Interviewer: A valine sits on a loop between strands of our target, the putative B3 domain-containing protein At3g28853 from Brassicaceae. An 89-residue helical minibinder is modelled against that loop and the neighbouring strands.

The target sequence is: MADNIDLELSLQTNHSMIINKRLTQSDVDYNNRLHLPKREFEQFILPEMEWELVMNLRNSVEVIVKDVNGNEYHVTLVKYQNGHYYFMGKWMDIVRAKGYKRDDEISLLWDKSNEVFYII

The starting binder is: MKLSPEEKRLKKIKKAFDKMREKLEKIEKTLDQKEFAEFAHKAIRIIQALYALAKTEEERKLINREASKLYKAMFRLIRKLQKQAKKKQ

Predicted complex (target, then binder):
Amino acid sequence: MADNIDLELSLQTNHSMIINKRLTQSDVDYNNRLHLPKREFEQFILPEMEWELVMNLRNSVEVIVKDVNGNEYHVTLVKYQNGHYYFMGKWMDIVRAKGYKRDDEISLLWDKSNEVFYII
Amino acid sequence: MKLSPEEKRLKKIKKAFDKMREKLEKIEKTLDQKEFAEFAHKAIRIIQALYALAKTEEERKLINREASKLYKAMFRLIRKLQKQAKKKQ
Repeated sequence: MADNIDLELSLQTNHSMIINKRLTQSDVDYNNRLHLPKREFEQFILPEMEWELVMNLRNSVEVIVKDVNGNEYHVTLVKYQNGHYYFMGKWMDIVRAKGYKRDDEISLLWDKSNEVFYII
Repeated sequence: MKLSPEEKRLKKIKKAFDKMREKLEKIEKTLDQKEFAEFAHKAIRIIQALYALAKTEEERKLINREASKLYKAMFRLIRKLQKQAKKKQ
């Protein structure tokens, strides 16, 4: 993994605005947080965000998540002191609305033009 | 016609994206949310696999360009699905 970091960055420098995740138990229980894969988030999502949003991640930032049915959710996006990224705040609202369980797969897509995430 | 190994890989990359685009076009006609979700998850894995197999900068540039087009088309389809869902409410 570490021996391929520079290659992976070179392969991805231009264009993924999407991450996939297989949900863990901690993502769907009462911890009320979604752990975002750090390398994928930093490689594929973060470069497409406005710098002002990025600069405020340690203080948490409210972001909009929409599903394919047009339902709109507000969660907080934060860079925690361990260097990892999470959705927090009202993440459990999405889990309850979708009935997400351990091992379900989701995709998060960043639409930089509208500054929203789509969750599929 | 005899293609070099790189020309064969470029052709396979292009064919993979053509197939994904054709599938997305079919979903755009049905507007089936489940079909789209399954497509999106699979397409992302295919793109990641293509990146892992790429051996040249030309191959990587092709993948980047085609993936960007596909993602933009996926965003447009998401907005269509959202509109369809509101009309059914």

How do they meet?

Designer: That valine is target Val68, surrounded by binder Gln33 and Phe36 from the second helix and Ile78, Leu81 and Gln82 from the third. The same helices cover target Ile18, Leu109, Tyr118 and Ile120. Every structure here is computed, and every binding verdict derives from those models rather than from measurement. Each variant carries swaps in the binder and is compared with the baseline, the best design so far.

Interviewer: Which way does Ile44Tyr move binding?

Designer: Predicted binding improves, and this becomes the baseline. In the second helix, isoleucine rests on target Ile18 and Asn20. Tyrosine keeps both, reaches target Ile19 and hydrogen-bonds to target Glu40. Binder His41 and Tyr71 also gain contacts. The longer side chain probably helps by covering more of the strand.

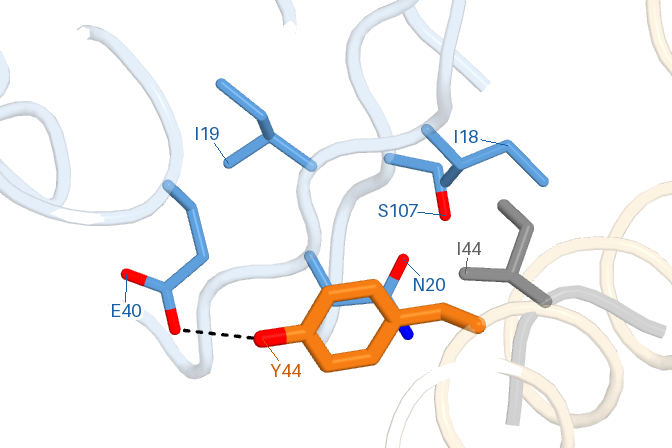
Ile44Tyr beside target Ile18, Ile19, Asn20 and Glu40, with the old side chain gray, the new one orange and target residues blue. In every panel, a dashed line is a polar contact in that particular model; the description keeps to bonds found in a majority of the models.

Interviewer: Does His41Arg undermine what the baseline does well?

Designer: No, it builds on it with a large predicted gain, so we keep it. This second-helix histidine hydrogen-bonds to target Ser107 and the backbone of Glu105. Arginine gives up Ser107 but lies against target Asn20 and bonds to the backbones of both Glu105 and Ile120. Its long reach and multiple hydrogen-bond donors seem to suit those backbone groups, even though binder Arg45 loses its salt bridge to target Glu105.

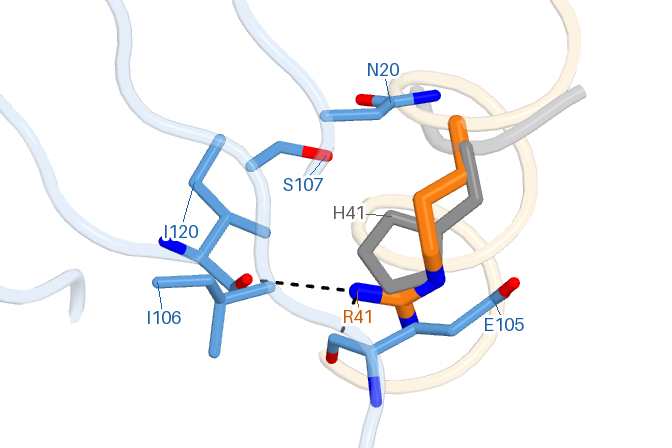
His41Arg with target Asn20, Glu105, Ile106, Ser107 and Ile120.

Interviewer: Would Lys2Pro + Ala40Val + Phe75Leu be worth keeping?

Designer: Yes, modelled binding improves, and all three join the baseline. Position 2, in a loop, has no lasting target contact. In the second helix, Val40 settles onto target Ile18, which alanine only grazes. In the third, Leu75 keeps target Asp111 and Tyr118 but drops phenylalanine's contacts with Met17, Leu109 and Trp110. Binder Tyr71 gains a bond to the target's Trp110 backbone, and binder Ile78 reaches target Ile120. The hydrophobic surfaces may fit better, but no single swap can take the credit.

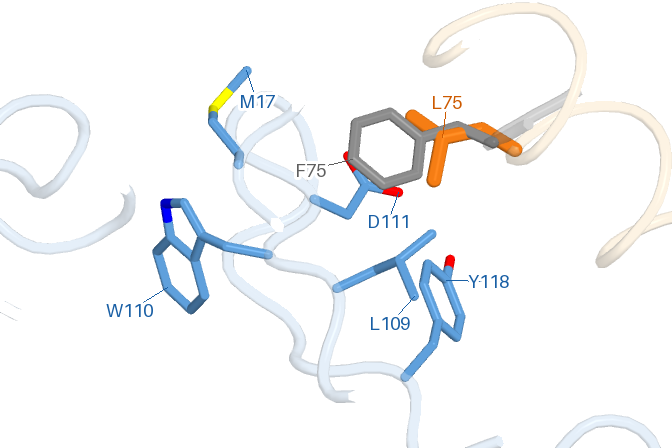
Phe75Leu with target Met17, Leu109, Trp110, Asp111 and Tyr118.

Interviewer: In which direction does Glu22Lys take binding?

Designer: Neither, by prediction, so the baseline stays. This first-helix position makes no steady contact with either side chain, which probably explains why reversing its charge matters so little.

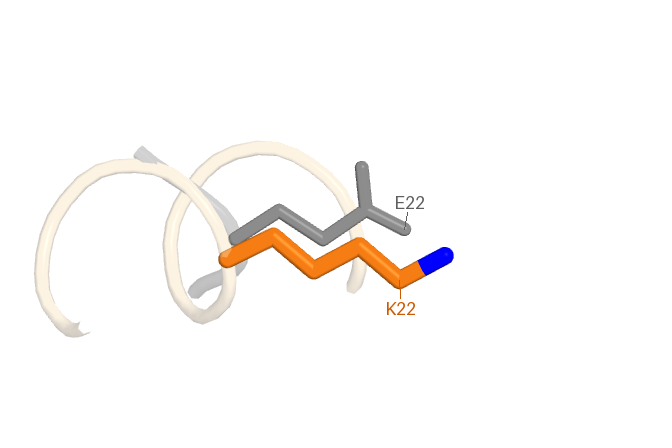
Glu22Lys, with no target residue near enough to draw.

Interviewer: Does Leu81Lys compromise the baseline?

Designer: Yes, predicted binding is weaker, and leucine stays. Both side chains reach from the third helix to target Val68, but lysine brings a charge beside that nonpolar residue, a likely cost. Binder Gln33 also loses its hydrogen bond to target Asn69.

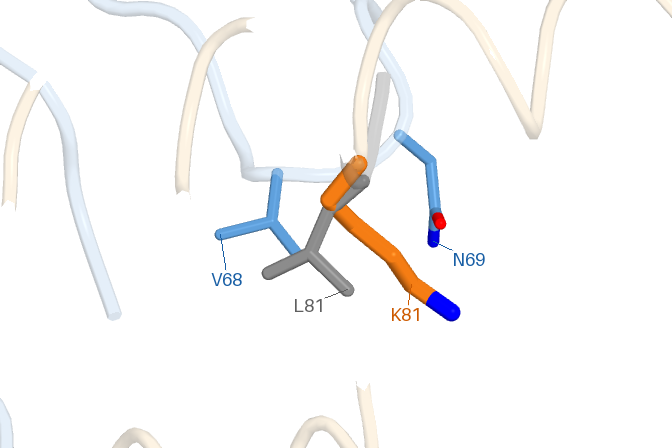
Leu81Lys beside target Val68 and Asn69.

Interviewer: Is Glu59Asp worth adopting?

Designer: Not especially, since computed binding barely changes. The swap shortens an acidic side chain in the third helix, and neither version holds a contact with the target.

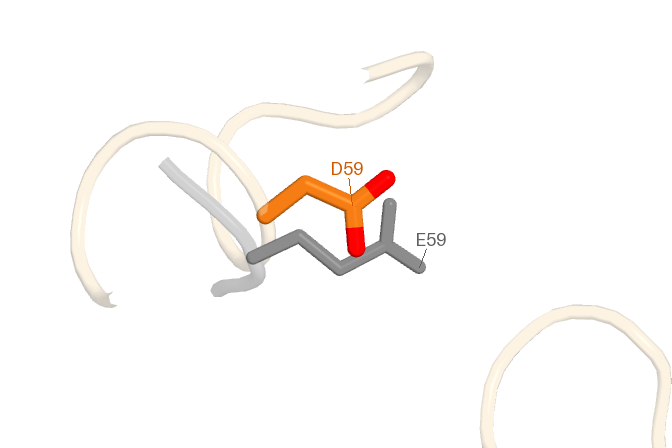
Glu59Asp, with no target residue within drawing range.

Interviewer: Does Ser68Glu send binding up or down?

Designer: The prediction stays level, so serine remains. Binder Ser68, in the third helix, only brushes target His15. Glutamate brushes target Met17 too, but apparently finds no firm partner for its charge.

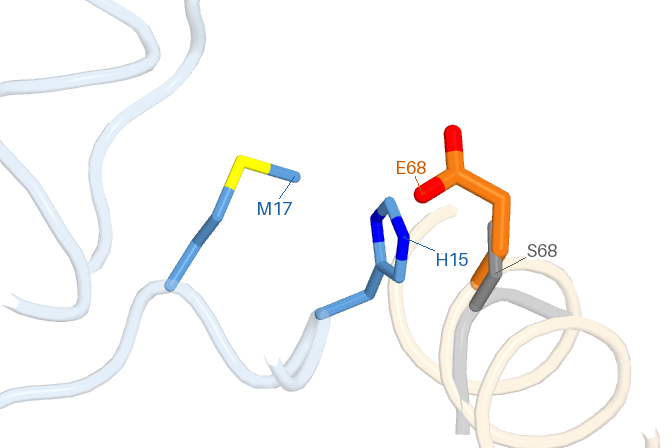
Binder swap Ser68Glu near target His15 and Met17.

Interviewer: Does Glu25Ala + Tyr71Val + Arg79Lys erode the baseline's strengths?

Designer: No, it keeps pace in the model, though we don't carry it forward. Position 25, in the first helix, stays off the interface. In the third, Val71 gives up target Ser16 and the bond to the Trp110 backbone, keeps Met17 and adds Ile18. Position 79 shifts from grazing target Asp111 to grazing Asn114 and Tyr118. New packing may offset the lost bond, which isn't essential in this combination.

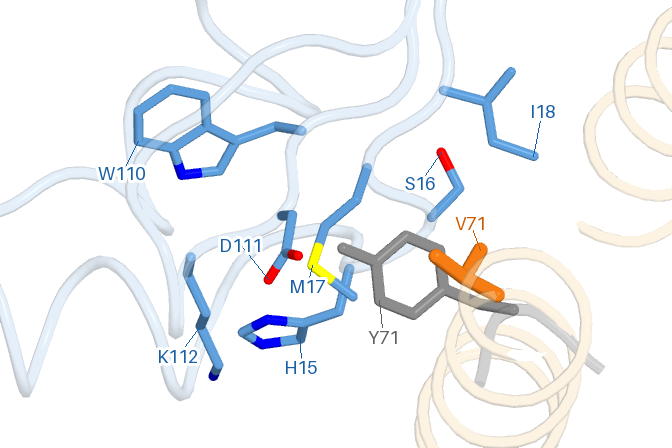
Tyr71Val among target His15, Ser16, Met17, Ile18 and Trp110.

Interviewer: Would Arg60Val earn a place?

Designer: Not really, as predicted binding hardly moves. Arg60, in the third helix, touches target Leu11 in the starting design, but has no stable contact in the baseline. Valine makes none either, so there seems little to gain or lose.

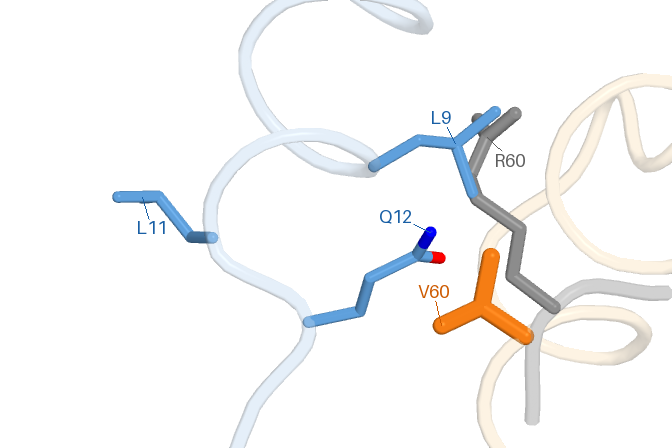
Arg60Val with target Leu9, Leu11 and Gln12.

Interviewer: What direction does binding take with Gln82Asp?

Designer: It falls steeply in the prediction, so glutamine stays. From the third helix, Gln82 bonds to the target's Asp67 backbone, makes a backbone-to-backbone bond with Val68, and lies against Val68 and Gly70. Aspartate trades all that for a salt bridge to target Lys66, which binder Lys86 now approaches with a like charge. Being shorter and unable to donate a side-chain hydrogen bond, aspartate probably cannot hold the loop as glutamine does.

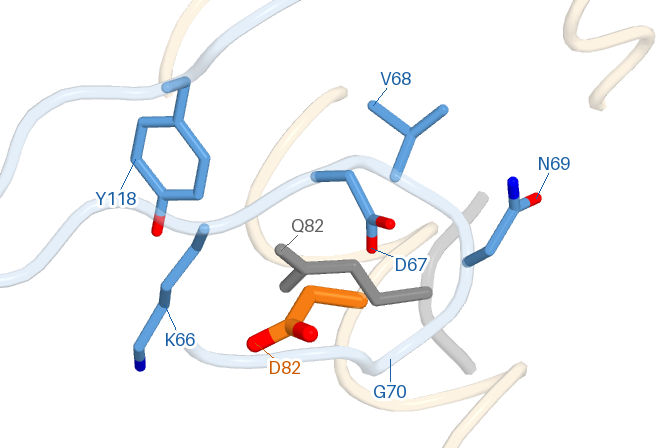
Gln82Asp beside target Lys66, Asp67, Val68, Asn69 and Gly70.

Interviewer: Does Ala37Val + Leu75Arg + Ala85Val undercut the baseline?

Designer: Yes, modelled binding declines, and we leave it behind. The binder adopts a different pose. Position 37, in the second helix, moves from target Ile120 to Met17, Ile18 and Leu109. In the third, position 75 leaves target Asp111 and Tyr118 for Ile120, a bond to Ser107 and a salt bridge with Glu105, while position 85 loses target Asn69. Added bulk or charge may disfavor the original pose, but I can't single out a swap.

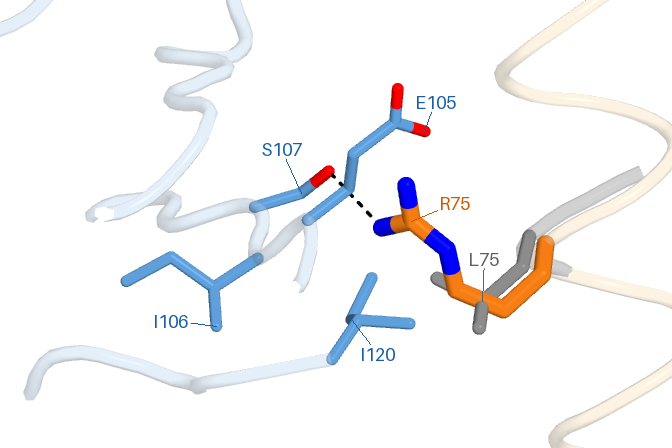
Leu75Arg with target Glu105, Ile106, Ser107 and Ile120, the old binder overlaid on the new pose.

Interviewer: Would you keep Tyr51Glu + Tyr71Gln + Ile78Leu?

Designer: No, predicted binding drops sharply. Glu51, in the second helix, bonds to target His15, which tyrosine only skims. In the third, Gln71 keeps the bond to the target's Trp110 backbone and adds one to Met17's, while Leu78 exchanges target Ile120 for Val68. Elsewhere, binder Tyr44, Met74 and Leu81 lose target Phe44, Leu109 and Val68, respectively. The new bonds seem not to repay the lost packing, though the swaps' separate effects are unknown.

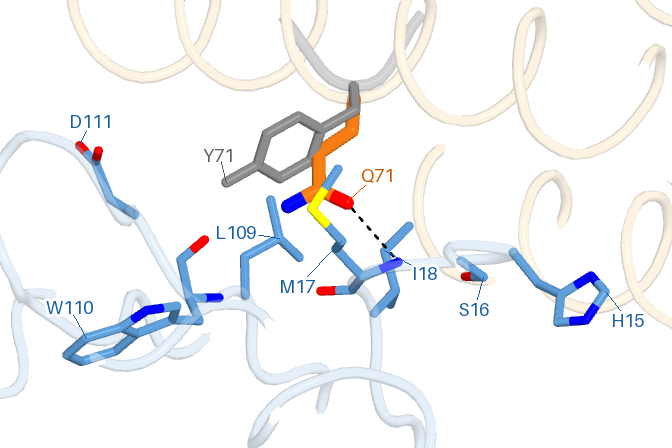
Tyr71Gln with target Ser16, Met17, Ile18, Leu109 and Trp110.

Interviewer: Which way does Arg41Glu + Asn64Gly + Leu81Ala shift binding?

Designer: Far downward in the model, so the baseline holds. Glu41 loses arginine's backbone bonds and puts a negative charge near target Glu105. In the third helix, Gly64 and Ala81 barely reach target His15 and Val68, where their predecessors pack, and glycine can also loosen a helix. Repulsion is a plausible cause, but all three could contribute.

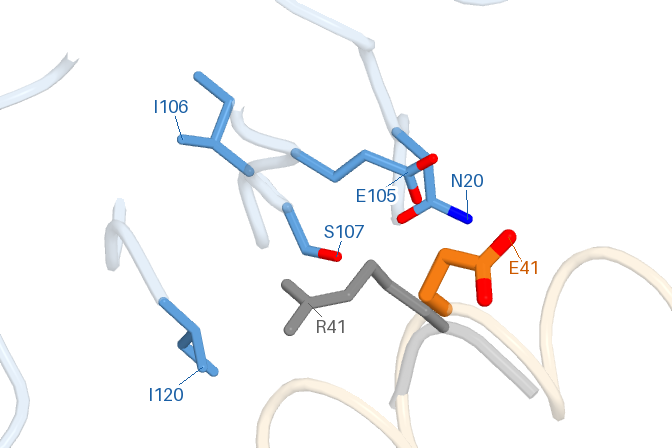
Arg41Glu with target Asn20, Glu105, Ser107 and Ile120.

Interviewer: Does Phe36Arg work against the baseline?

Designer: Yes, it is predicted to be much worse, and phenylalanine stays. Its ring extends from the second helix onto target Val68 and Ile120. With arginine, the model cannot place the binder reliably, so I can't describe new contacts. Presumably a charged group is a poor substitute between two hydrophobic residues.

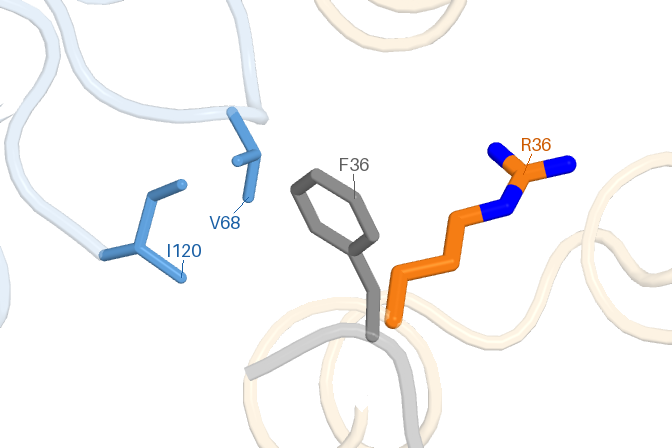
Phe36Arg with target Val68 and Ile120.

Interviewer: Is Tyr44Met worth taking on?

Designer: Not particularly, since expected binding is about the same, and tyrosine remains. Methionine keeps target Ile18 and adds Ser16, while losing Asn20 and Phe44. Binder Arg41 and Met74 shed some contacts too. The contacts don't fully explain the tie, but it suggests that reach matters more here than tyrosine's ring or hydroxyl.

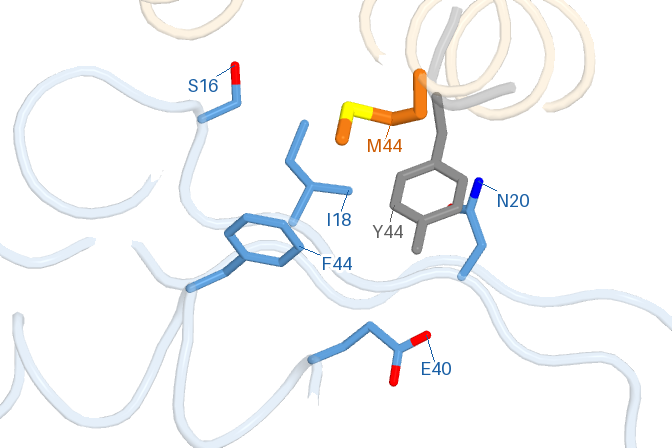
Tyr44Met with target Ser16, Ile18, Asn20, Glu40 and Phe44.

Interviewer: Does binding rise or fall with Ala67Ser?

Designer: The prediction shows no clear change, so we retain alanine. It skims target His15 and Ser16 from the third helix. Serine skims only His15, and its hydroxyl gains no bond to the target.

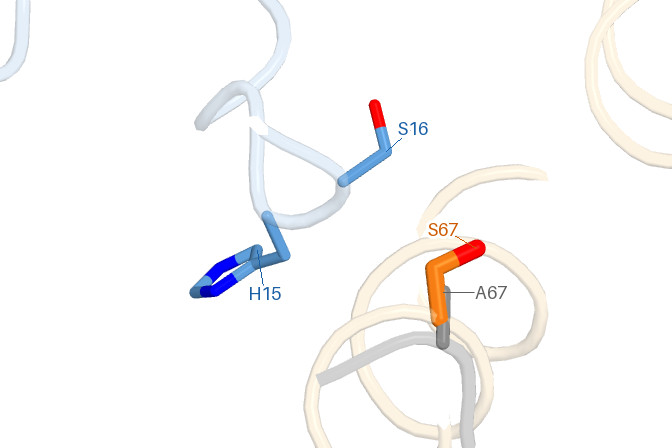
Ala67Ser near target His15 and Ser16.

Interviewer: Does Arg79Tyr set the baseline back?

Designer: No, it matches it in predicted binding without replacing it. In the baseline, this third-helix arginine scarcely touches target Asp111. Tyrosine bonds to target Asp111 and Asn114 and rests on Tyr118. Those contacts look useful, and they don't explain the lack of gain.

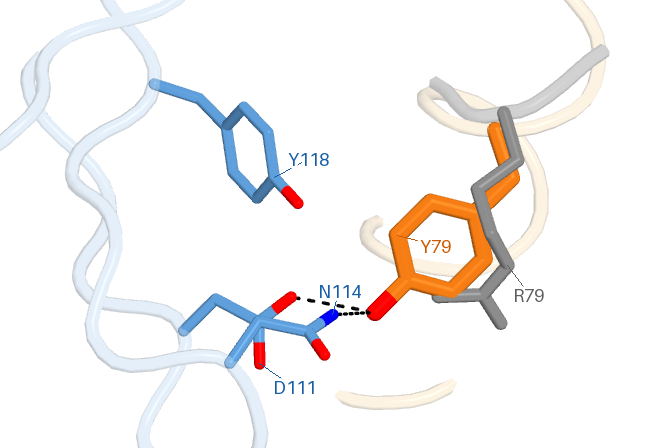
Arg79Tyr with target Asp111, Asn114 and Tyr118.

Interviewer: Would Leu81Phe be worth carrying forward?

Designer: Not especially, because modelled binding is nearly unchanged. Phenylalanine covers target Val68 as leucine does, while binder Arg41 loses its bond to the target's Ile120 backbone. Together with the lysine result, this suggests position 81 needs nonpolar character more than one exact shape.

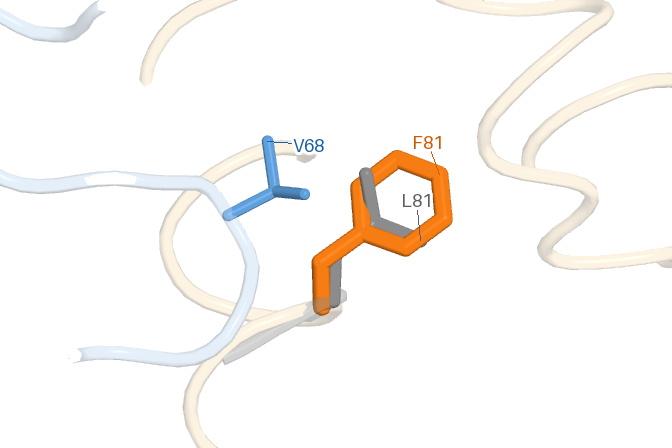
Leu81Phe against target Val68.

Interviewer: Which design comes out best overall?

Designer: The one carrying Lys2Pro + Ala40Val + His41Arg + Ile44Tyr + Phe75Leu. It has a confidently modelled interface and far better predicted binding than the start.

Its sequence is: MPLSPEEKRLKKIKKAFDKMREKLEKIEKTLDQKEFAEFVRKAYRIIQALYALAKTEEERKLINREASKLYKAMLRLIRKLQKQAKKKQ

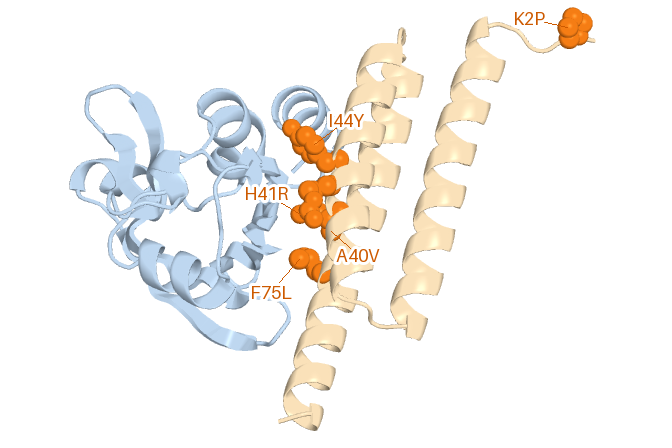
The final complex, with the target pale blue, the binder pale orange and side chains that differ from the start as orange spheres.

Interviewer: What does this target want from a binder?

Designer: The predictions favor nonpolar cover for target Val68 and Ile120, with phenylalanine at binder position 36 and leucine or phenylalanine at 81. They favor Arg41 bonding to the target backbone at Glu105 and Ile120, and Gln82 holding the Val68 loop. Position 44 suits a long, largely nonpolar side chain, tyrosine or methionine, over target Ile18. Binder Val40, Met74, Leu75 and Ile78 complete the hydrophobic face, although their individual contributions aren't isolated.

The predictions disfavor positive charge at 36 or 81, aspartate at 82 and, less certainly, an acid at 41 facing target Glu105. An extra hydrogen bond or salt bridge is no guarantee of a predicted gain, especially when it comes at the expense of existing packing.